Scientist: Which surface does this nanobody cover?

Colleague: A patch of helices and neighboring strands on a nuclear transport factor 2 family protein from an unclassified Streptomyces. The structures are models, so every binding effect is a prediction rather than a measurement.

Scientist: The target is: MEEPNRSLIGAFWASYATGNLSALRDDVLAADAVWHMPGRHPLSGTYRGTAAICGFLRELGTHDFRAEVLFAGADDRHVVELHDCTSGDGDLAMTWVLVFRIEHGRIAGIRHYPADAHAADTYFRNR

The starting nanobody is: DVQLVESGGGLVQPGGSLRLSCAASESDLSNDWMAWYRQGPGEQRELVAVISSDGKPRYADSVKGRFTISRDNAKNMVYLLMSNLRPEDTAVYYCNRLLYRPWGQGTQVTVSS

Computed backbone of the complex, before any changes:
Amino acid sequence: MEEPNRSLIGAFWASYATGNLSALRDDVLAADAVWHMPGRHPLSGTYRGTAAICGFLRELGTHDFRAEVLFAGADDRHVVELHDCTSGDGDLAMTWVLVFRIEHGRIAGIRHYPADAHAADTYFRNR
Amino acid sequence: DVQLVESGGGLVQPGGSLRLSCAASESDLSNDWMAWYRQGPGEQRELVAVISSDGKPRYADSVKGRFTISRDNAKNMVYLLMSNLRPEDTAVYYCNRLLYRPWGQGTQVTVSS
């Protein structure tokens, strides 16, 4: 069923975009959710649990990324989004894929796939 | 795919009210999260308000308590009621599905004495 999973991802982005991180914890993320950001930069790593994920999202927010969805697809347990992303200062612009894993009506996992991992490493190291 | 037309903008004095409308001509919006964005002079487009498919709204802090987003799924319409308007609310306002493109022409709101 695609519609409930699409709605859940919408709630995620709405909560993030409006700064409502308690809604992420309470309504969107599984308590043991895992967020993985690949790379070799200060924001790279695995963030386990809602407190760690919210901390990561707060730090990511300092870069003022503008993201636009180019494509989204879903099945019963996954949502995949292709984004066109630009940092607020314009120094990082690339496409990113995000894969959300859904369990029991909550986001259980998120993984980033940057189009150019070296550019992402360079950007985040210098910030 | 989806063509959206914003309307209802205009010139208004500080403290005034306007109601913006968003109509889709080709697609049923009833299953989509819908959003209003704005872009002030020389600024980047920013999210103002979102509304879930079942009508639950969320707002940016800068407009919370002054703006109300709503939808009428039977008419395929989304609205933004703006109250207690301030000069910093001056912008072109855009309606769209949350995080999707392309953008419409928008509707200009100017708050000036």

Numbering is sequential along each chain, with no antibody scheme. What does Trp33Ile, in the binder's CDR1, do?

Colleague: It is predicted to be deleterious, so the starting design remains the incumbent, our best so far. Neither the large indole nor the smaller, branched isoleucine yields a reliable binding mode, so contacts cannot explain the difference.

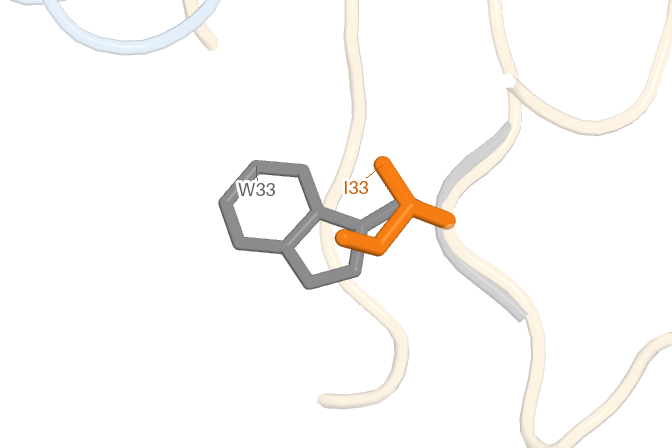
Trp33Ile is shown with the old binder laid onto the new pose, old side chain gray and new orange; target residues, otherwise blue, are too distant to draw. In every panel, a dashed line is a polar contact in that particular model; the text goes by what most predictions agree on, which may be fewer bonds.

Scientist: And Trp33Phe with Tyr100Arg in CDR3?

Colleague: A predicted gain, and both enter the incumbent. A defined complex emerges, with Phe33 lying against target Ser7, Gly10, Ala11 and Ala14, while Arg100 only grazes target Val69. Those small helical residues plausibly leave room for a flat ring, but neither substitution can be credited alone.

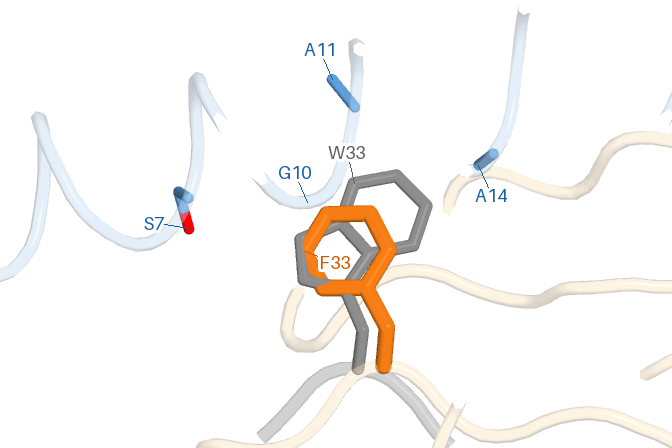
Trp33Phe is shown with target Ser7, Gly10, Ala11 and Ala14.

Scientist: What about Leu98Pro in CDR3?

Colleague: Predicted affinity decreases sharply. Leu98 rests against target Trp13 and Ala14, whereas the variant has no dependable placement. Proline may both shrink that hydrophobic contact and distort the loop. Leucine stays.

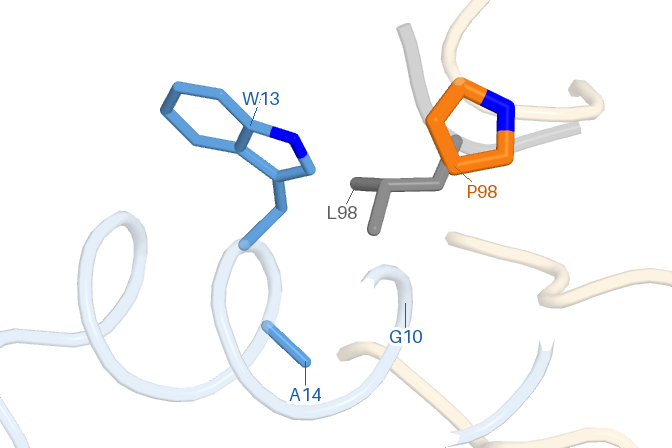
Leu98Pro is overlaid on the earlier pose, with target Gly10, Trp13 and Ala14.

Scientist: This round pairs Asp32Met in CDR1 with Arg101Lys in CDR3.

Colleague: The pair is computed to be strongly unfavorable and is dropped. Asp32 has no consistent target partner, while Arg101 forms a salt bridge with target Glu68. Lysine keeps the charge, yet the binder's placement becomes uncertain; either substitution could be responsible.

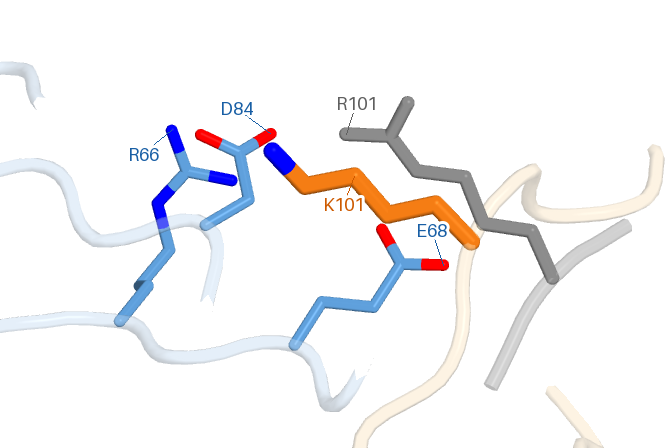
Arg101Lys appears with target Arg66, Glu68 and Asp84.

Scientist: How about Phe33Ile with Leu99Ile in CDR3?

Colleague: A large predicted loss, so neither is kept. Leu99 touches target Trp13 and Val69 and shares a backbone hydrogen bond with the latter. The variant has no clear binding mode, perhaps because it alters the helix and strand contacts at once.

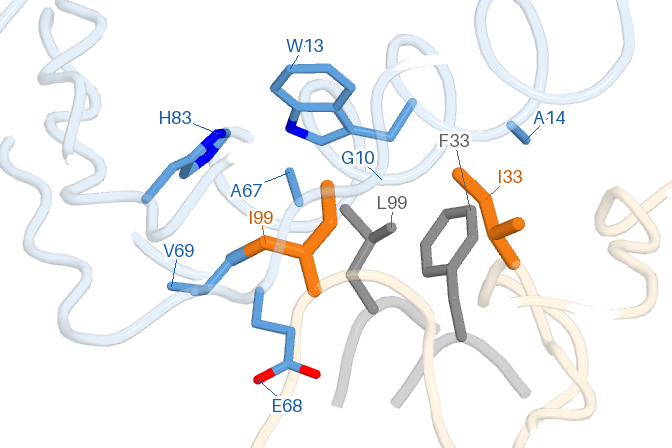
Leu99Ile and Phe33Ile appear with target residues including Gly10, Trp13, Ala14 and Val69.

Scientist: And Leu98Tyr?

Colleague: It is predicted to be strongly deleterious. Leucine's contacts with target Trp13 and Ala14 give way to an unresolved interface, possibly because tyrosine's polar hydroxyl suits that hydrophobic spot poorly. The incumbent stands.

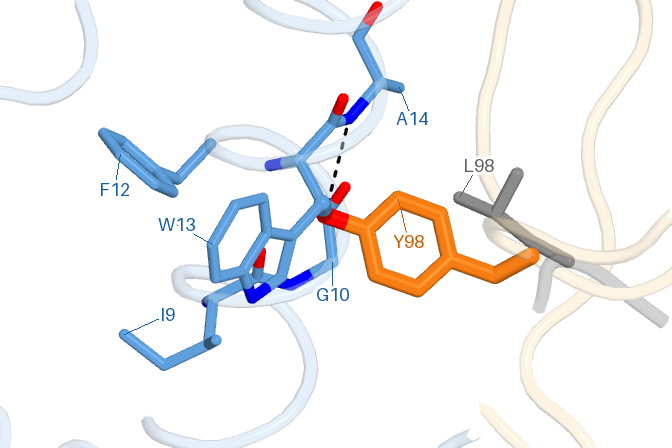
Leu98Tyr appears with target Ile9, Gly10, Phe12, Trp13 and Ala14.

Scientist: What does Arg58Trp do in CDR2?

Colleague: Predicted affinity decreases steeply, and it is discarded. Arg58 contacts target Ala14 and hydrogen-bonds to Ser15; with tryptophan, the binder cannot be placed reliably. The rigid double ring may be too bulky here.

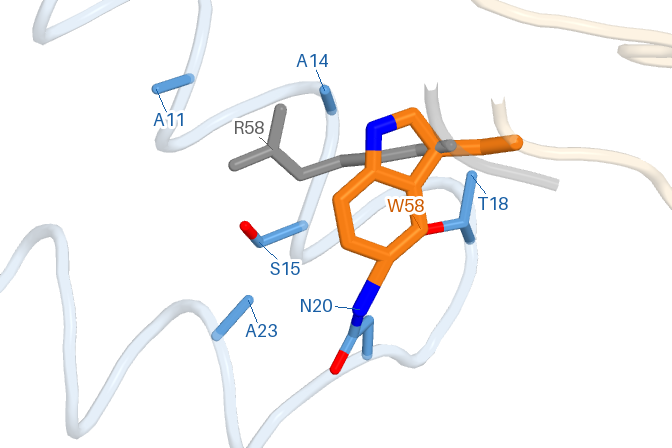
Arg58Trp appears with target residues including Ala14, Ser15 and Thr18.

Scientist: What about Leu99Asp together with Arg101Lys?

Colleague: A large predicted loss, leaving the incumbent in place. No convincing complex remains. Aspartate would put a charge where leucine meets target Trp13 and Val69, and lysine may engage target Glu68 less well than arginine, but their effects cannot be separated.

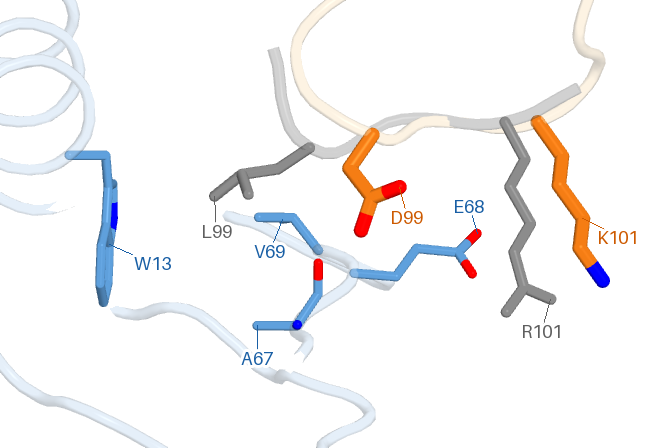
The Leu99Asp, Arg101Lys variant is overlaid on the earlier pose, with target Trp13, Ala67, Glu68 and Val69.

Scientist: And Arg58Tyr?

Colleague: A large predicted gain makes this the incumbent. Tyr58 gives up arginine's hydrogen bond but lies across target Ala14, Ser15 and Thr18, suggesting that a single ring fits this helix face. Binder Lys56 also gains a salt bridge with target Asp27.

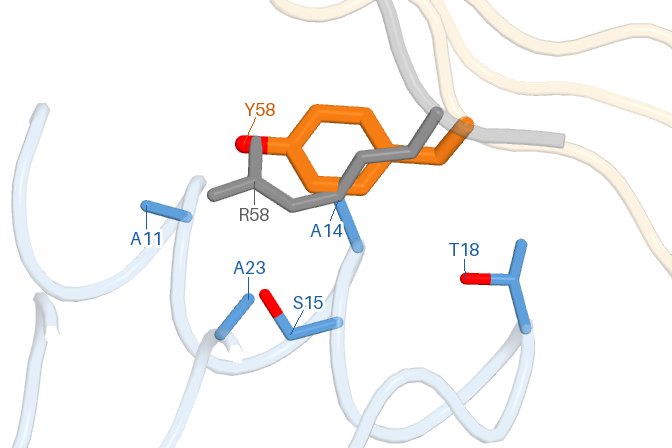
Arg58Tyr appears with target Ala11, Ala14, Ser15, Thr18 and Ala23.

Scientist: How does Leu99Ile fare by itself?

Colleague: It is computed to be unfavorable, so leucine stays. Isoleucine retains the contacts with target Trp13 and Val69, including the backbone hydrogen bond, and adds Ala67 and Glu68. However, binder Tyr58 loses touch with target Ser15, and binder Gln44 loses a hydrogen bond to the backbone of target Gly88. Branching nearer the backbone may shift the binder.

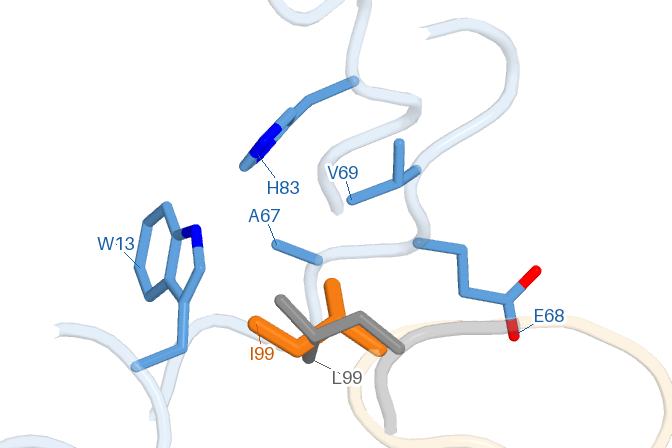
Leu99Ile appears with target Trp13, Ala67, Glu68, Val69 and His83.

Scientist: What happens with Tyr58Asn?

Colleague: Predicted affinity decreases greatly, and tyrosine is retained. Asparagine still touches target Thr18 and adds a hydrogen bond to Asn20, but the Ala14 and Ser15 contacts disappear, as does binder Lys56's salt bridge. A small amide apparently cannot replace the ring's broad surface.

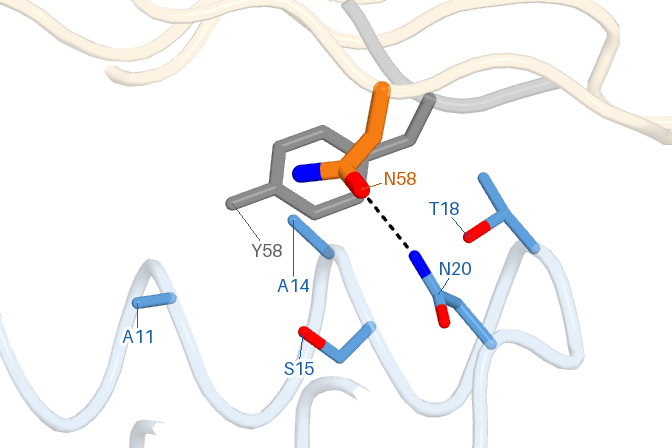
Tyr58Asn appears with target Ala11, Ala14, Ser15, Thr18 and Asn20.

Scientist: This round combines Tyr59Trp in CDR2 with Leu98Arg.

Colleague: The combination is predicted to be strongly deleterious and is set aside. Tyr59 only brushes target Thr18, while Leu98 sits against target Trp13 and Ala14; the variant has no settled orientation. A charge at that hydrophobic spot is a plausible cause, though the added tryptophan could contribute.

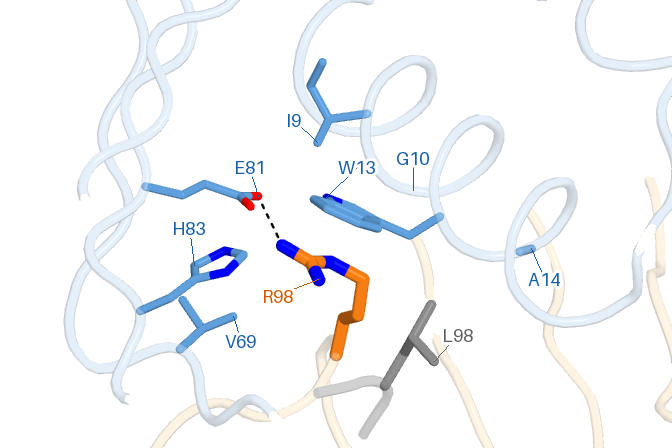
Leu98Arg appears with target residues including Gly10, Trp13, Ala14 and Val69.

Scientist: And Leu98Lys with Leu99Tyr?

Colleague: A large predicted loss, so both leucines remain. Each contacts target Trp13, and replacing them leaves the interface undefined. Lysine's charge, tyrosine's bulk or both may be at fault.

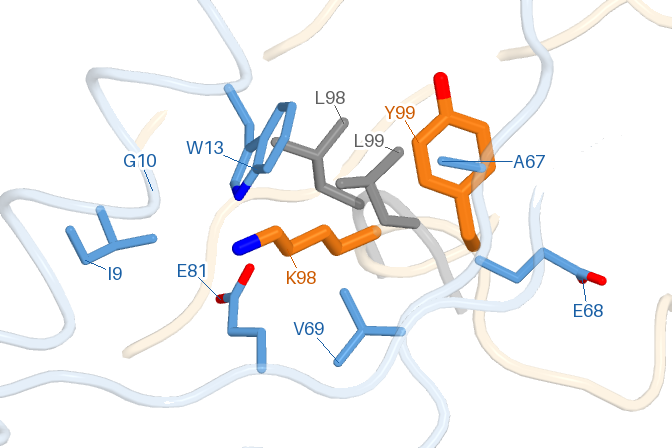
Leu99Tyr and Leu98Lys are overlaid on the earlier pose, with target residues including Trp13, Ala67, Glu68 and Val69.

Scientist: What does Leu99Asn do?

Colleague: It is predicted to be neutral, and the incumbent stands. Asparagine keeps the backbone hydrogen bond with target Val69 and trades leucine's packing for a hydrogen bond to the backbone of target Ala67. Binder Leu98 also loses its contacts with target Trp13 and Ala14. The new bond may offset those losses.

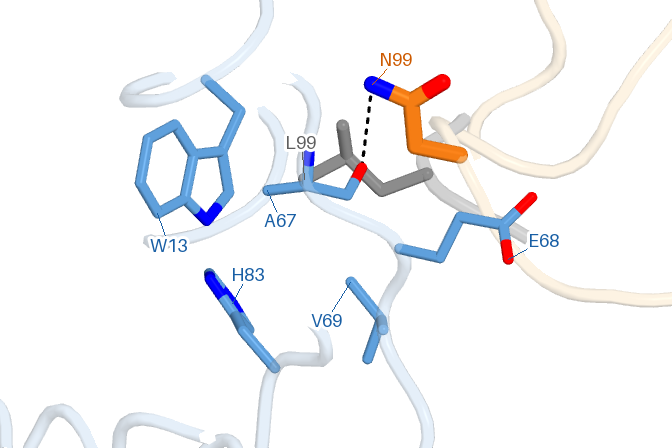
Leu99Asn appears with target Trp13, Ala67, Glu68, Val69 and His83.

Scientist: How about Leu98Phe?

Colleague: Predicted affinity increases, and Phe98 joins the incumbent. It meets the same target residues, Trp13 and Ala14, while binder Phe33 loses its Ala14 contact, so the partners alone don't explain the gain. A broader nonpolar side chain may fill the space better. The contrast with tyrosine points to the hydroxyl, although that variant still had Arg58.

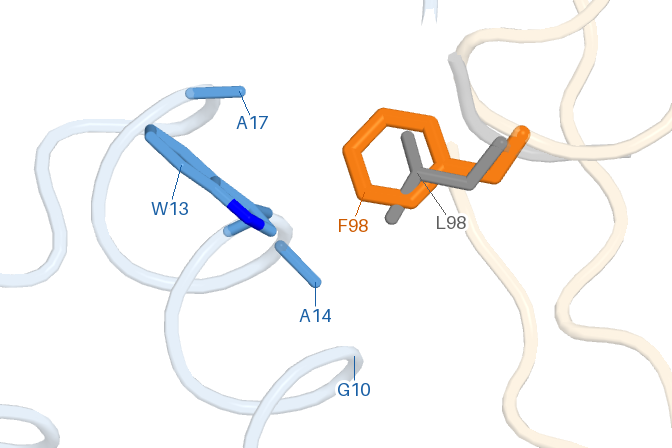
Leu98Phe appears with target Gly10, Trp13, Ala14 and Ala17.

Scientist: And Phe33Tyr with Arg101Lys?

Colleague: Predicted affinity is essentially unchanged, so neither is adopted. Tyr33 keeps the ring's contacts, reaches target Ala14 and hydrogen-bonds to the backbones of target Ser7 and Ala11. Lys101 touches target Glu68 and hydrogen-bonds to it through the backbone, but lacks arginine's salt bridges with target Glu68 and Asp84. Binder Trp103 also loses its hydrogen bond to Glu68. The effects may cancel.

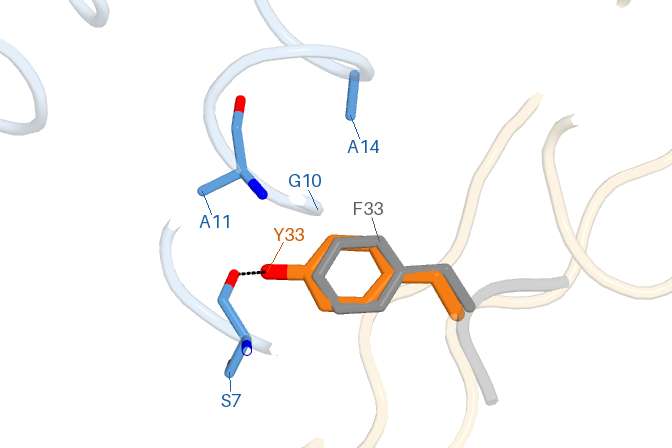
Phe33Tyr appears with target Ser7, Gly10, Ala11 and Ala14.

Scientist: Which design comes out best overall?

Colleague: The one carrying Trp33Phe, Arg58Tyr, Leu98Phe and Tyr100Arg, with a large predicted gain over the start and a well-defined modeled interface.

Its sequence is: DVQLVESGGGLVQPGGSLRLSCAASESDLSNDFMAWYRQGPGEQRELVAVISSDGKPYYADSVKGRFTISRDNAKNMVYLLMSNLRPEDTAVYYCNRFLRRPWGQGTQVTVSS

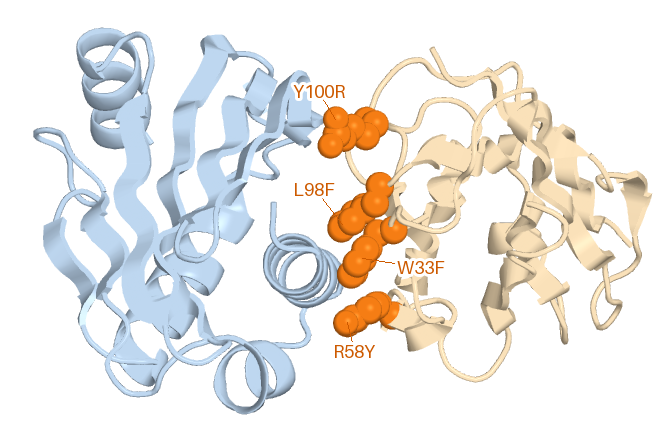
The whole final complex is shown, target pale blue and binder pale orange, with side chains that differ from the start as orange spheres.

Scientist: So what does this target want from a binder?

Colleague: Along the helix, the predictions favor single aromatic rings: Phe33 over target Ser7, Gly10 and Ala11, Tyr58 across target Ala14, Ser15 and Thr18, and Phe98 against target Trp13 and Ala14. Binder Leu47 and Val50 add nonpolar contacts with target Ala17 and Ala14.

At the strands, they favor Leu99 pairing its backbone with target Val69, though asparagine is tolerated. Binder Arg100 rests on that valine, Arg101 forms salt bridges with target Glu68 and Asp84, and binder Trp103 hydrogen-bonds to Glu68.

They disfavor proline or tyrosine at binder position 98, tryptophan or asparagine at 58, and isoleucine at 33 or 99. Charges at 98 or 99 also look risky, and lysine at 101 shows no advantage, but that evidence comes only from paired substitutions.